Biochemist: The target is the sporulation-specific cell division protein SsgB from Pseudonocardia.

Target sequence: MNEIQTVLHPYPLTGGRVYPPMQVILTWRPTRPHEITLAAGRTSWVFARDLLAAGLDAPAGLGDVSILPDLAAEEERVELVLSAPSGRMALPLPVDALRTLLAATWDIVPAGAEARVWEAAWTDGMFPAGGAQ

Starting binder: MEVRIFYNGREVSWAEAKRIVKENGLKRKELYLFLDPDDPWDIKEVYSYPDDDDPAALEVFVRRRRRR

The predicted pose of the binder on its target:
């Protein structure tokens, strides 16, 4: 029922320059357990919870979102690189905050249990019995 | 997503790169975000030895898969 949010204020990098801190909000909702929404300014990105988890340990990316660990700052920072038509921006984010967010979401819907949320809705009769395919 | 990593001109894996950076005390000197869509890469990181003004010892290149 309740969403989980983490609010961070990274110093964004774009165009070779570091800018003053920007408010960034990551949101997870138990009703959409596969997804993390990142809001920065007037733009938001939606990406997989599993992508975030993978990106803390090794480079991971899909579409407009890339997550790159800093090899010289092991378990301290990752770069979250966001692409939009207007450009590309890197947000250095603390690993401990992202792991805390993920752990809180896994306490509600464990990793790999996202399909069980769908299956539970199906067994409640929300969908007529019919899909034995 | 494609990631290619080079240490002194030799291609290495991510696991090897982690070990090299740790064992040699490399520091991240640069993070480039390529903006031109005609560039072959989207992101480049440069890691160098801390006691040297050498340009690049380890370079990480990242690009999104572009088609299909």
């Amino acid at each position: 029922m309740n969403e989980i949010q983490t609010v961070l204020h990274p110093y964004p990098l774009t165009g070779g320059r570091v800018y003053p801190p920007m408010q960034v909000i990551l949101t997870w909702r138990p009703t959409r357990p596969h997804e993390i929404t990142l809001a920065a300014g007037r733009t938001s990105w939606v990406f997989a919870r599993d992508l975030l988890a993978a990106g803390l340990d090794a480079p991971a990316g899909l579409g407009d979102v890339s997550i790159l660990p800093d090899l010289a700052a092991e378990e301290e920072r990752v770069e979250l690189v966001l692409s939009a038509p207007s450009g590309r921006m890197a947000l250095p984010l603390p690993v401990d905050a992202l792991r805390t967010l993920l752990a809180a979401t896994w306490d509600i819907v464990p990793a790999g249990a996202e399909a069980r949320v769908w299956e539970a809705a199906w067994t409640d009769g929300m969908f007529p019995a019919g899909g034995a395919q | 997503m494609e990631v290619r990593i080079f240490y002194n001109g030799r291609e290495v894996s991510w696991a090897e790169a982690k070990r090299i950076v740790k064992e040699n005390g490399l520091k991240r000197k640069e993070l480039y975000l390529f903006l031109d869509p005609d560039d072959p890469w989207d992101i480049k990181e440069v890691y160098s030895y801390p006691d040297d003004d050498d340009p690049a010892a380890l370079e990480v290149f990242v690009r999104r898969r572009r088609r299909r």

Structural biologist: All structures and binding effects here are computed estimates that only experiments could confirm.

Biochemist: With the starting binder as the template, does L26A/K27R/L33A bind more tightly?

Structural biologist: No, predicted binding is far weaker, and the design finds no reliable position on the target. The binder's L26 and K27 only graze target A72, whereas L33, on its second strand, nestles against target L13, V81, R88, M89 and A90. Shrinking that leucine is the likeliest cause, though the mutations come together. The template stays.

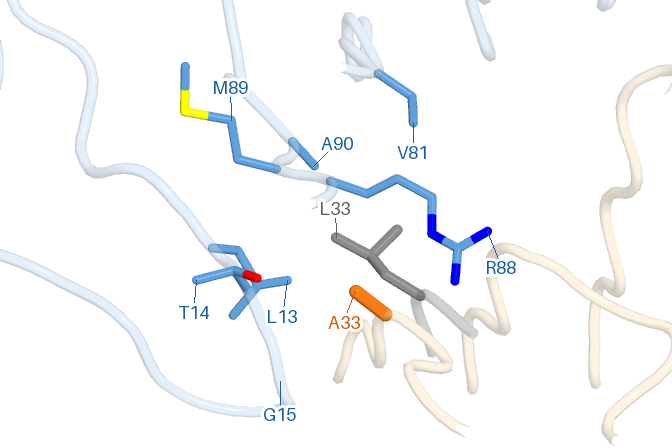
L33A beside target L13, V81, R88, M89 and A90, with the old side chain gray, the new one orange and the target blue. Dashes in these pictures mark polar contacts in a single prediction; the text follows the consensus of the predictions, so the two can differ.

Biochemist: Characterise the effect of A17M/K22H/Y47V.

Structural biologist: Strongly unfavourable: the prediction again yields no dependable complex. Binder helix residues A17 and K22 hardly reach the target. Y47, on the third strand, lies against target L71 and A72 and hydrogen-bonds to the L71 backbone. Valine may be too short there, but the helix mutations could also be responsible.

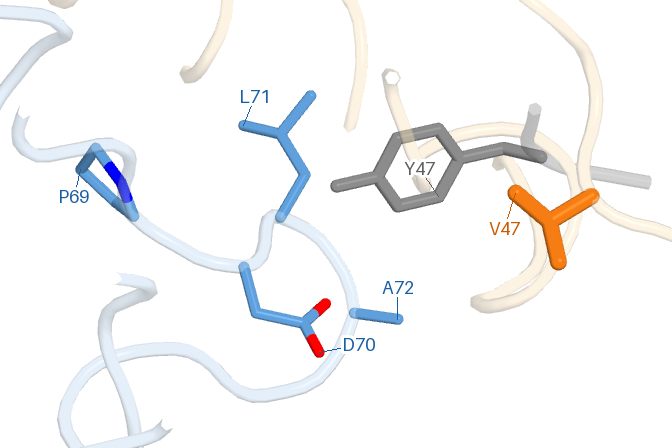
Y47V near target P69 through A72, with the variant overlaid on the earlier design's pose.

Biochemist: If the template acquires E45T, which way would binding move?

Structural biologist: Upward, most likely. The binder's E45, on the third strand, brushes target L68, P69 and E79, while threonine brushes only L68. No new contact explains the gain. Plausibly it helps to remove a negative charge near the acidic E79, and threonine suits strands. This design becomes the template.

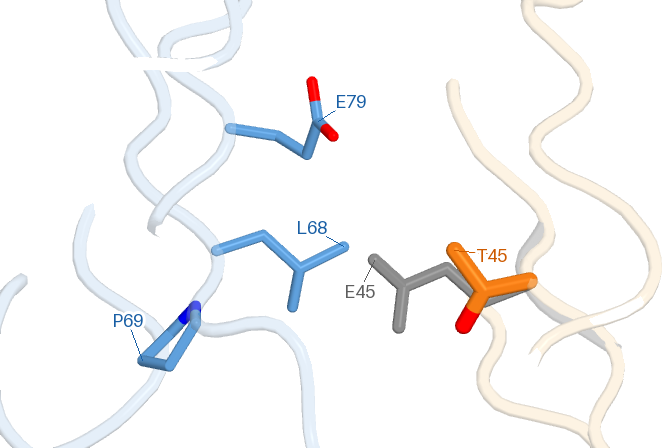
E45T with target L68, P69 and E79.

Biochemist: Does adding L31F/I43V/R64I give tighter binding?

Structural biologist: Yes, it is predicted to bind more tightly. On the binder's second strand, F31 keeps the leucine's contacts with target L13 and E79 and reaches A90 too. Position 43, on the third strand, shifts from target V81 to L68. Loop residue R64 gives up a hydrogen bond to target G63 and a salt bridge with D64, but its positive charge also sat near target R88. Isoleucine removes that possible repulsion and settles against target S66 and V81. The credit can't be divided from this design alone, and all three mutations join the template.

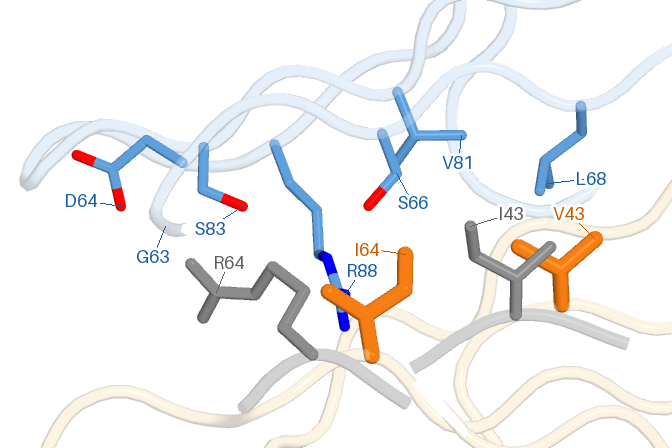
R64I and I43V among target G63, D64, S66, L68, V81 and R88.

Biochemist: What is the effect of M1F?

Structural biologist: Unfavourable: modelled binding suffers. The binder's N-terminal methionine rests on target P59, A60 and L68. Phenylalanine keeps these and adds G61, so the contacts don't explain the decline. A rigid ring may fit less comfortably than a flexible chain. M1 stays.

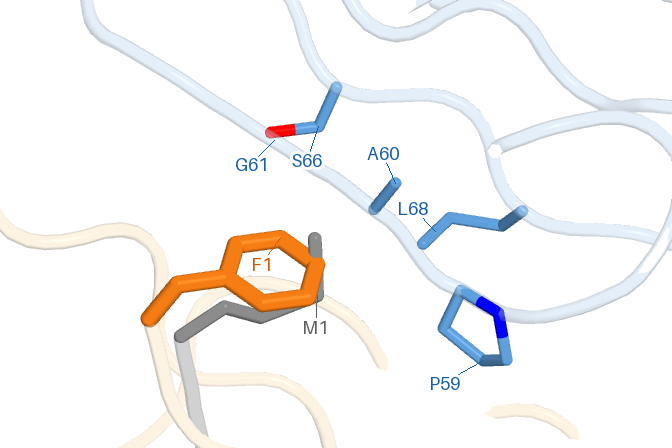
M1F against target P59, A60, G61 and L68.

Biochemist: Suppose the template takes on R28L/F34L/D38E. Where would binding go?

Structural biologist: Downward, most likely. The binder's R28, on the second strand, forms salt bridges with target D70 and E79, whereas leucine merely skims D70 and A72. Loop position 34 loses its backbone hydrogen bond to target R88, and position 38 stays clear of the target. The lost charge pairing is a reasonable suspect, though it isn't isolated.

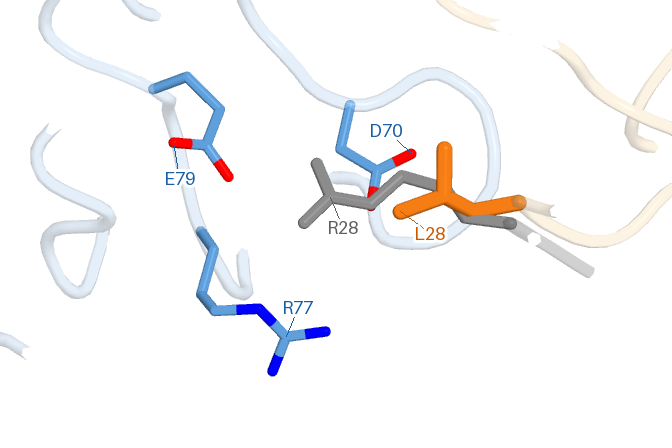
R28L near target D70, R77 and E79.

Biochemist: Does I5V/E16Q/S48V bind more tightly than the template?

Structural biologist: No, predicted binding is essentially unchanged. These binder positions, on the first strand, the helix and the third strand, make no lasting contact with the target before or after. That probably explains their tolerance. They aren't carried forward.

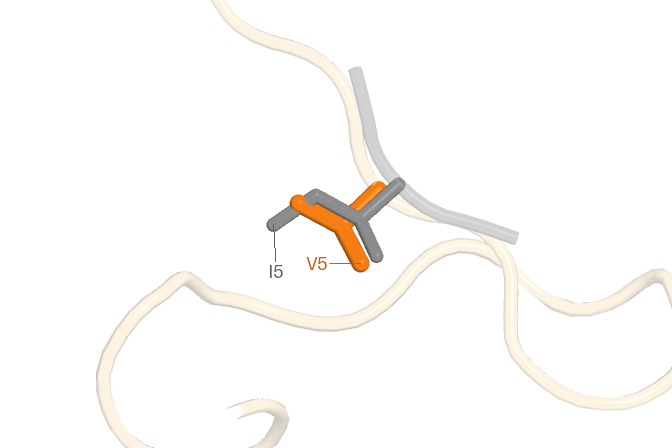
I5V, with no target residue close enough to be drawn.

Biochemist: How would you characterise V21L?

Structural biologist: Unfavourable: computed binding weakens. Either residue at this position in the binder's helix touches target L71 and A72. With leucine, however, binder W14 loses target A58, R28 no longer lies against D70, and Y47 loses A72. The longer side chain may wedge its neighbours away, so V21 stays.

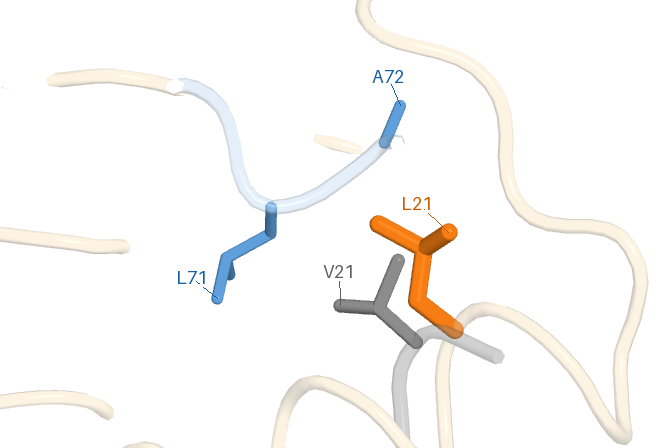
V21L beside target L71 and A72.

Biochemist: If the template acquires F31Q, which direction would binding take?

Structural biologist: Downward, the prediction says. The binder's phenylalanine covers target L13, E79 and A90, while glutamine only grazes E79. Nearby, binder Y32 leaves target G15 and G16, and the template's backbone hydrogen bond between binder L33 and target G15 disappears. A polar amide seems a poor partner for that largely nonpolar patch. F31 is kept.

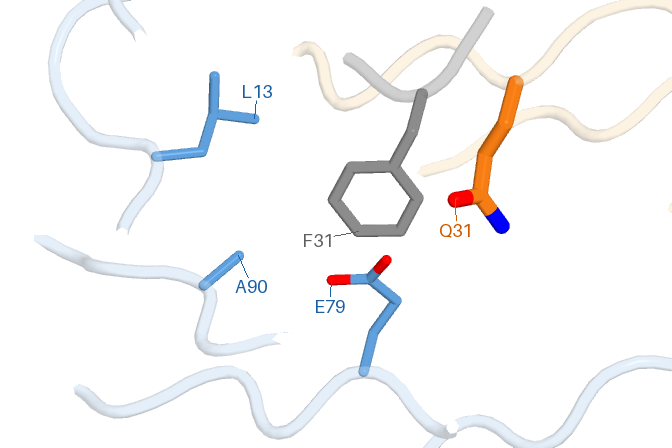
F31Q with target L13, E79 and A90.

Biochemist: Is the Y32F design a tighter binder?

Structural biologist: No, modelled binding is about the same. The tyrosine, on the binder's second strand, leans on target G15 and G16, and phenylalanine makes no persistent contact. Both the hydroxyl and that glycine contact therefore look dispensable. The template is unchanged.

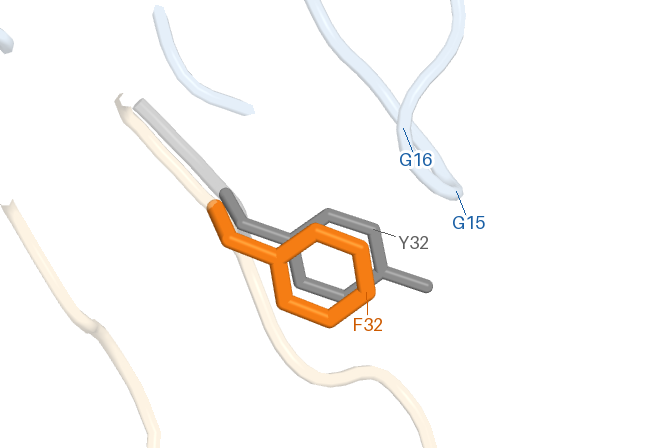
Y32F near target G15 and G16.

Biochemist: Characterise the effect of L35T.

Structural biologist: Neutral: predicted binding is unaltered. The leucine, in a binder loop, touches target G15, while threonine just brushes T14, G15 and R88. This looks like a rim position where a smaller, polar residue costs little. With nothing gained, L35 stays.

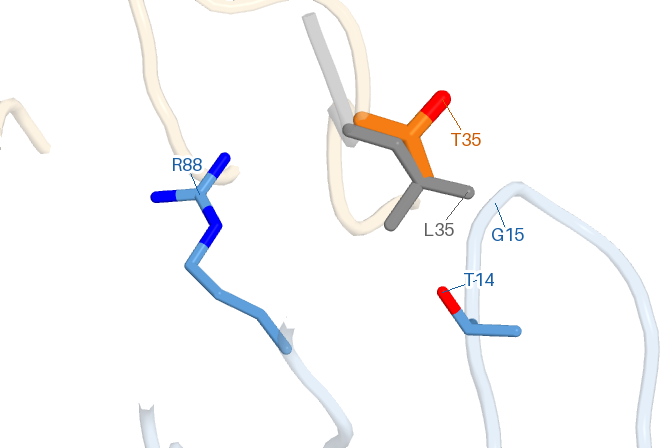
L35T near target T14, G15 and R88.

Biochemist: Imagine reversing an earlier mutation with V43I. Which way would binding move?

Structural biologist: Downward, most likely. Isoleucine keeps the valine's contact with target L68 and adds V81, but binder I64 loses its own contact with V81. The two isoleucines apparently compete for space. This supports keeping valine, at least alongside I64.

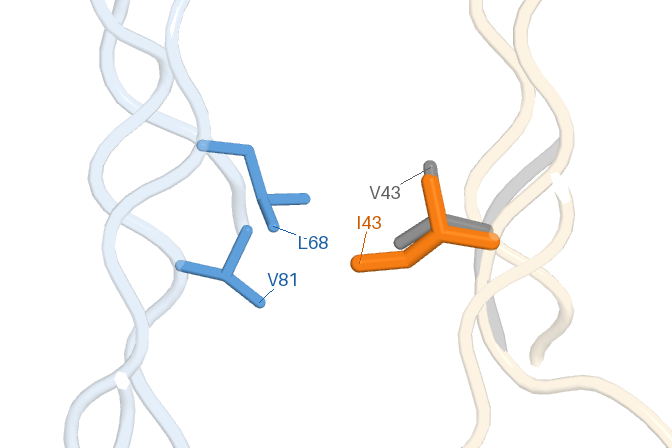
V43I against target L68 and V81.

Biochemist: Does L26F/L33F/V62P bind more tightly?

Structural biologist: No, it is expected to bind far more weakly. Binder position 26 still only skims target A72, and position 62 still touches L68. F33 keeps target R88 and gains T14 and G87, but loses M89 and the backbone hydrogen bond to G15. The ring may be too bulky, and proline, which lacks an amide hydrogen, may disturb the binder's fourth strand. Neither can be singled out.

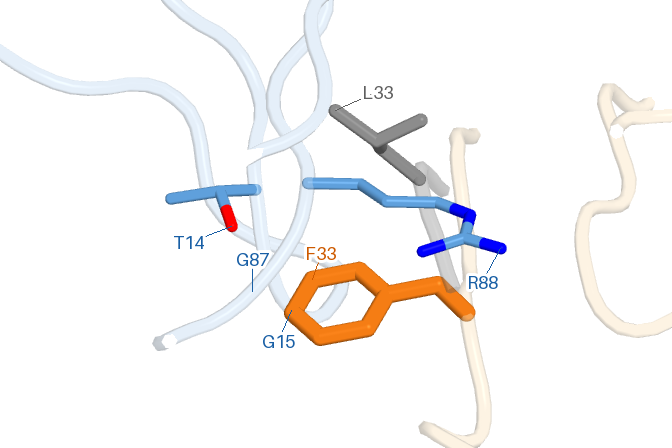
L33F with target T14, G15, G87 and R88, the old binder overlaid on the new pose.

Biochemist: What effect does Y47L/L58M/R67I have?

Structural biologist: Neutral, by the prediction. The binder's Y47 hydrogen-bonds to target D70 and the L71 backbone, and leucine retains only the contact with A72. Position 58, on the fourth strand, grazes target L71 either way. Near the binder's C-terminus, I67 meets target G63, while R65 gains contact with L62 and a backbone hydrogen bond to G63. Those gains may offset a loss, or leucine may simply be adequate at 47. The template stays.

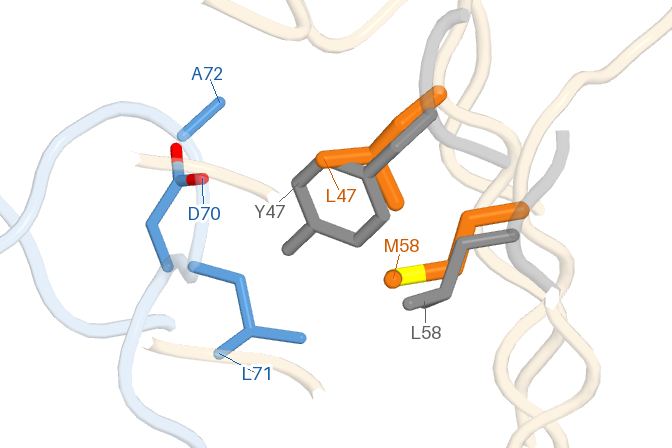
Y47L and L58M near target D70, L71 and A72.

Biochemist: If the template acquires L33E, where would binding go?

Structural biologist: Sharply downward, most likely. Glutamate gains a salt bridge with target R88 and a hydrogen bond to its backbone, but loses M89 and the backbone bond to G15. Farther off, binder M1 loses target L68, and the salt bridge from binder R28 to target D70 breaks. I infer that the new charge pair can't repay the loss of leucine's nonpolar fit and the shift across the interface.

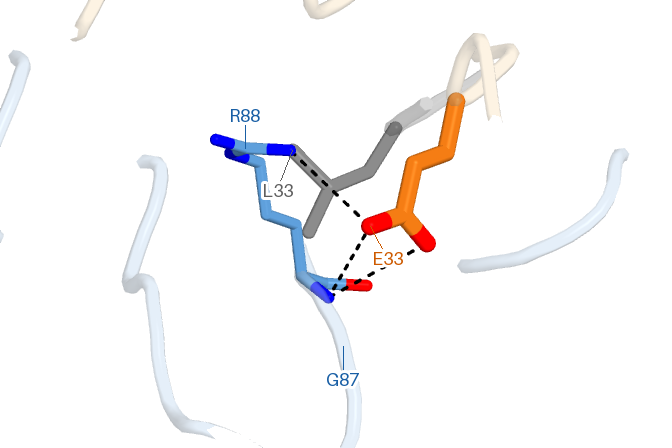
L33E with target G87 and R88, the old binder overlaid on the new pose.

Biochemist: Does the Y47R design bind more tightly than the template?

Structural biologist: No, predicted binding is far weaker, with no trustworthy placement on the target. Arginine might seem a natural partner for target D70, but the binder's tyrosine also covers L71 and A72. Since a design with leucine holds up and one with valine doesn't, this position may need a sizeable uncharged side chain. Y47 stays.

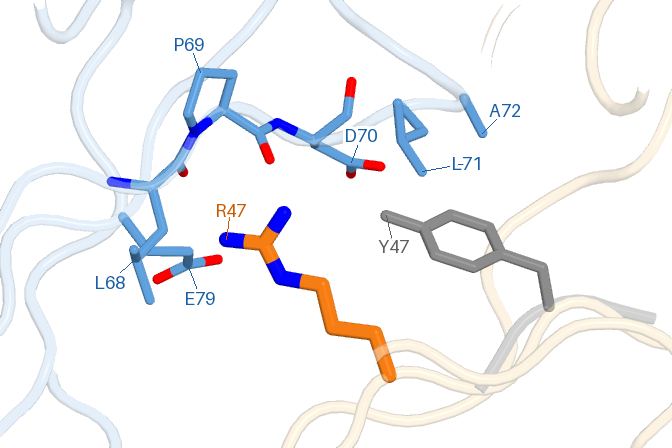
Y47R near target D70, L71, A72 and E79, with the variant overlaid on the earlier design's pose.

Biochemist: Characterise the effect of M1I.

Structural biologist: Strongly unfavourable: computed binding drops a long way. Isoleucine keeps target P59 and A60 but misses L68, and binder R28 no longer rests against target D70. That seems little for so large an effect. Since phenylalanine reaches L68 and still does worse than methionine, an unbranched, flexible shape may matter as well as reach.

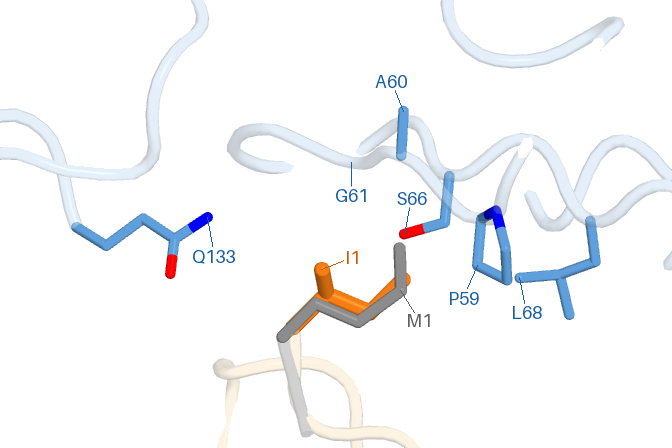
M1I near target P59, A60, G61 and L68.

Biochemist: With F34N in the template, which direction would binding move?

Structural biologist: Probably nowhere; the prediction stays flat. The binder's F34 holds target R88 through a backbone hydrogen bond. Asparagine also bonds to the R88 backbone and adds a hydrogen bond to target T14, while binder L35 loses target G15. The aromatic ring appears unnecessary, but the swap brings no advantage and isn't kept.

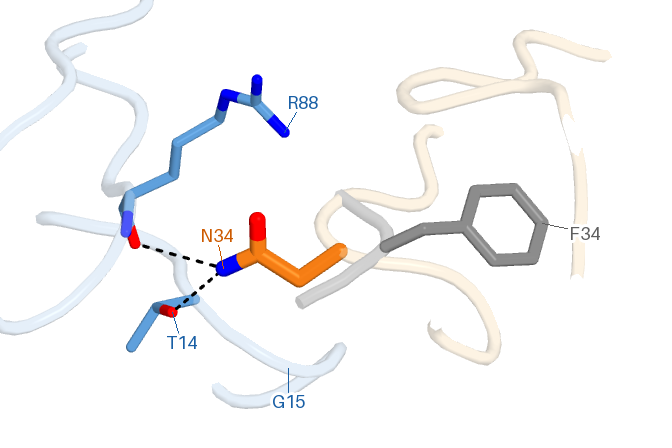
F34N with target T14, G15 and R88.

Biochemist: Which design is the best overall?

Structural biologist: The one carrying L31F/I43V/E45T/R64I. It is predicted to bind far better than the starting binder, and its modelled interface is a confident one.

Final binder: MEVRIFYNGREVSWAEAKRIVKENGLKRKEFYLFLDPDDPWDVKTVYSYPDDDDPAALEVFVRIRRRR

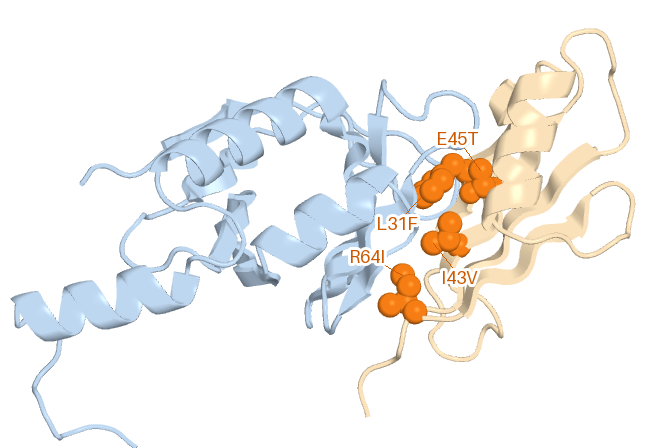
The whole final complex, with the target pale blue, the binder pale orange and the side chains that differ from the start as orange spheres.

Biochemist: What does this target want from a binder?

Structural biologist: The predictions favour nonpolar side chains of well-matched size. On the binder's second strand, that means phenylalanine at 31 over target L13 and A90, and leucine at 33 against R88 and M89, with its backbone bonded to G15. They favour the compact V43 on target L68, leaving V81 to binder I64, and a flexible methionine at 1 across target P59, A60 and L68. Target L71 and A72 suit a small valine at binder position 21 and a sizeable uncharged residue such as tyrosine at 47.

The binder's W14 and K18 also rest on target L71, and D42 pairs with target R88, though none is mutated here. Binder R28 is probably worth keeping opposite target D70 and E79, and threonine is preferred to glutamate at 45. Binder positions 32, 34 and 35 tolerate the single mutations tried.

The predictions argue against a charge at binder position 33 or 47, glutamine at 31, extra bulk at 21 or 43, and a ring or branch at 1. A mutation that gains a contact can still weaken predicted binding, often while its neighbours lose theirs.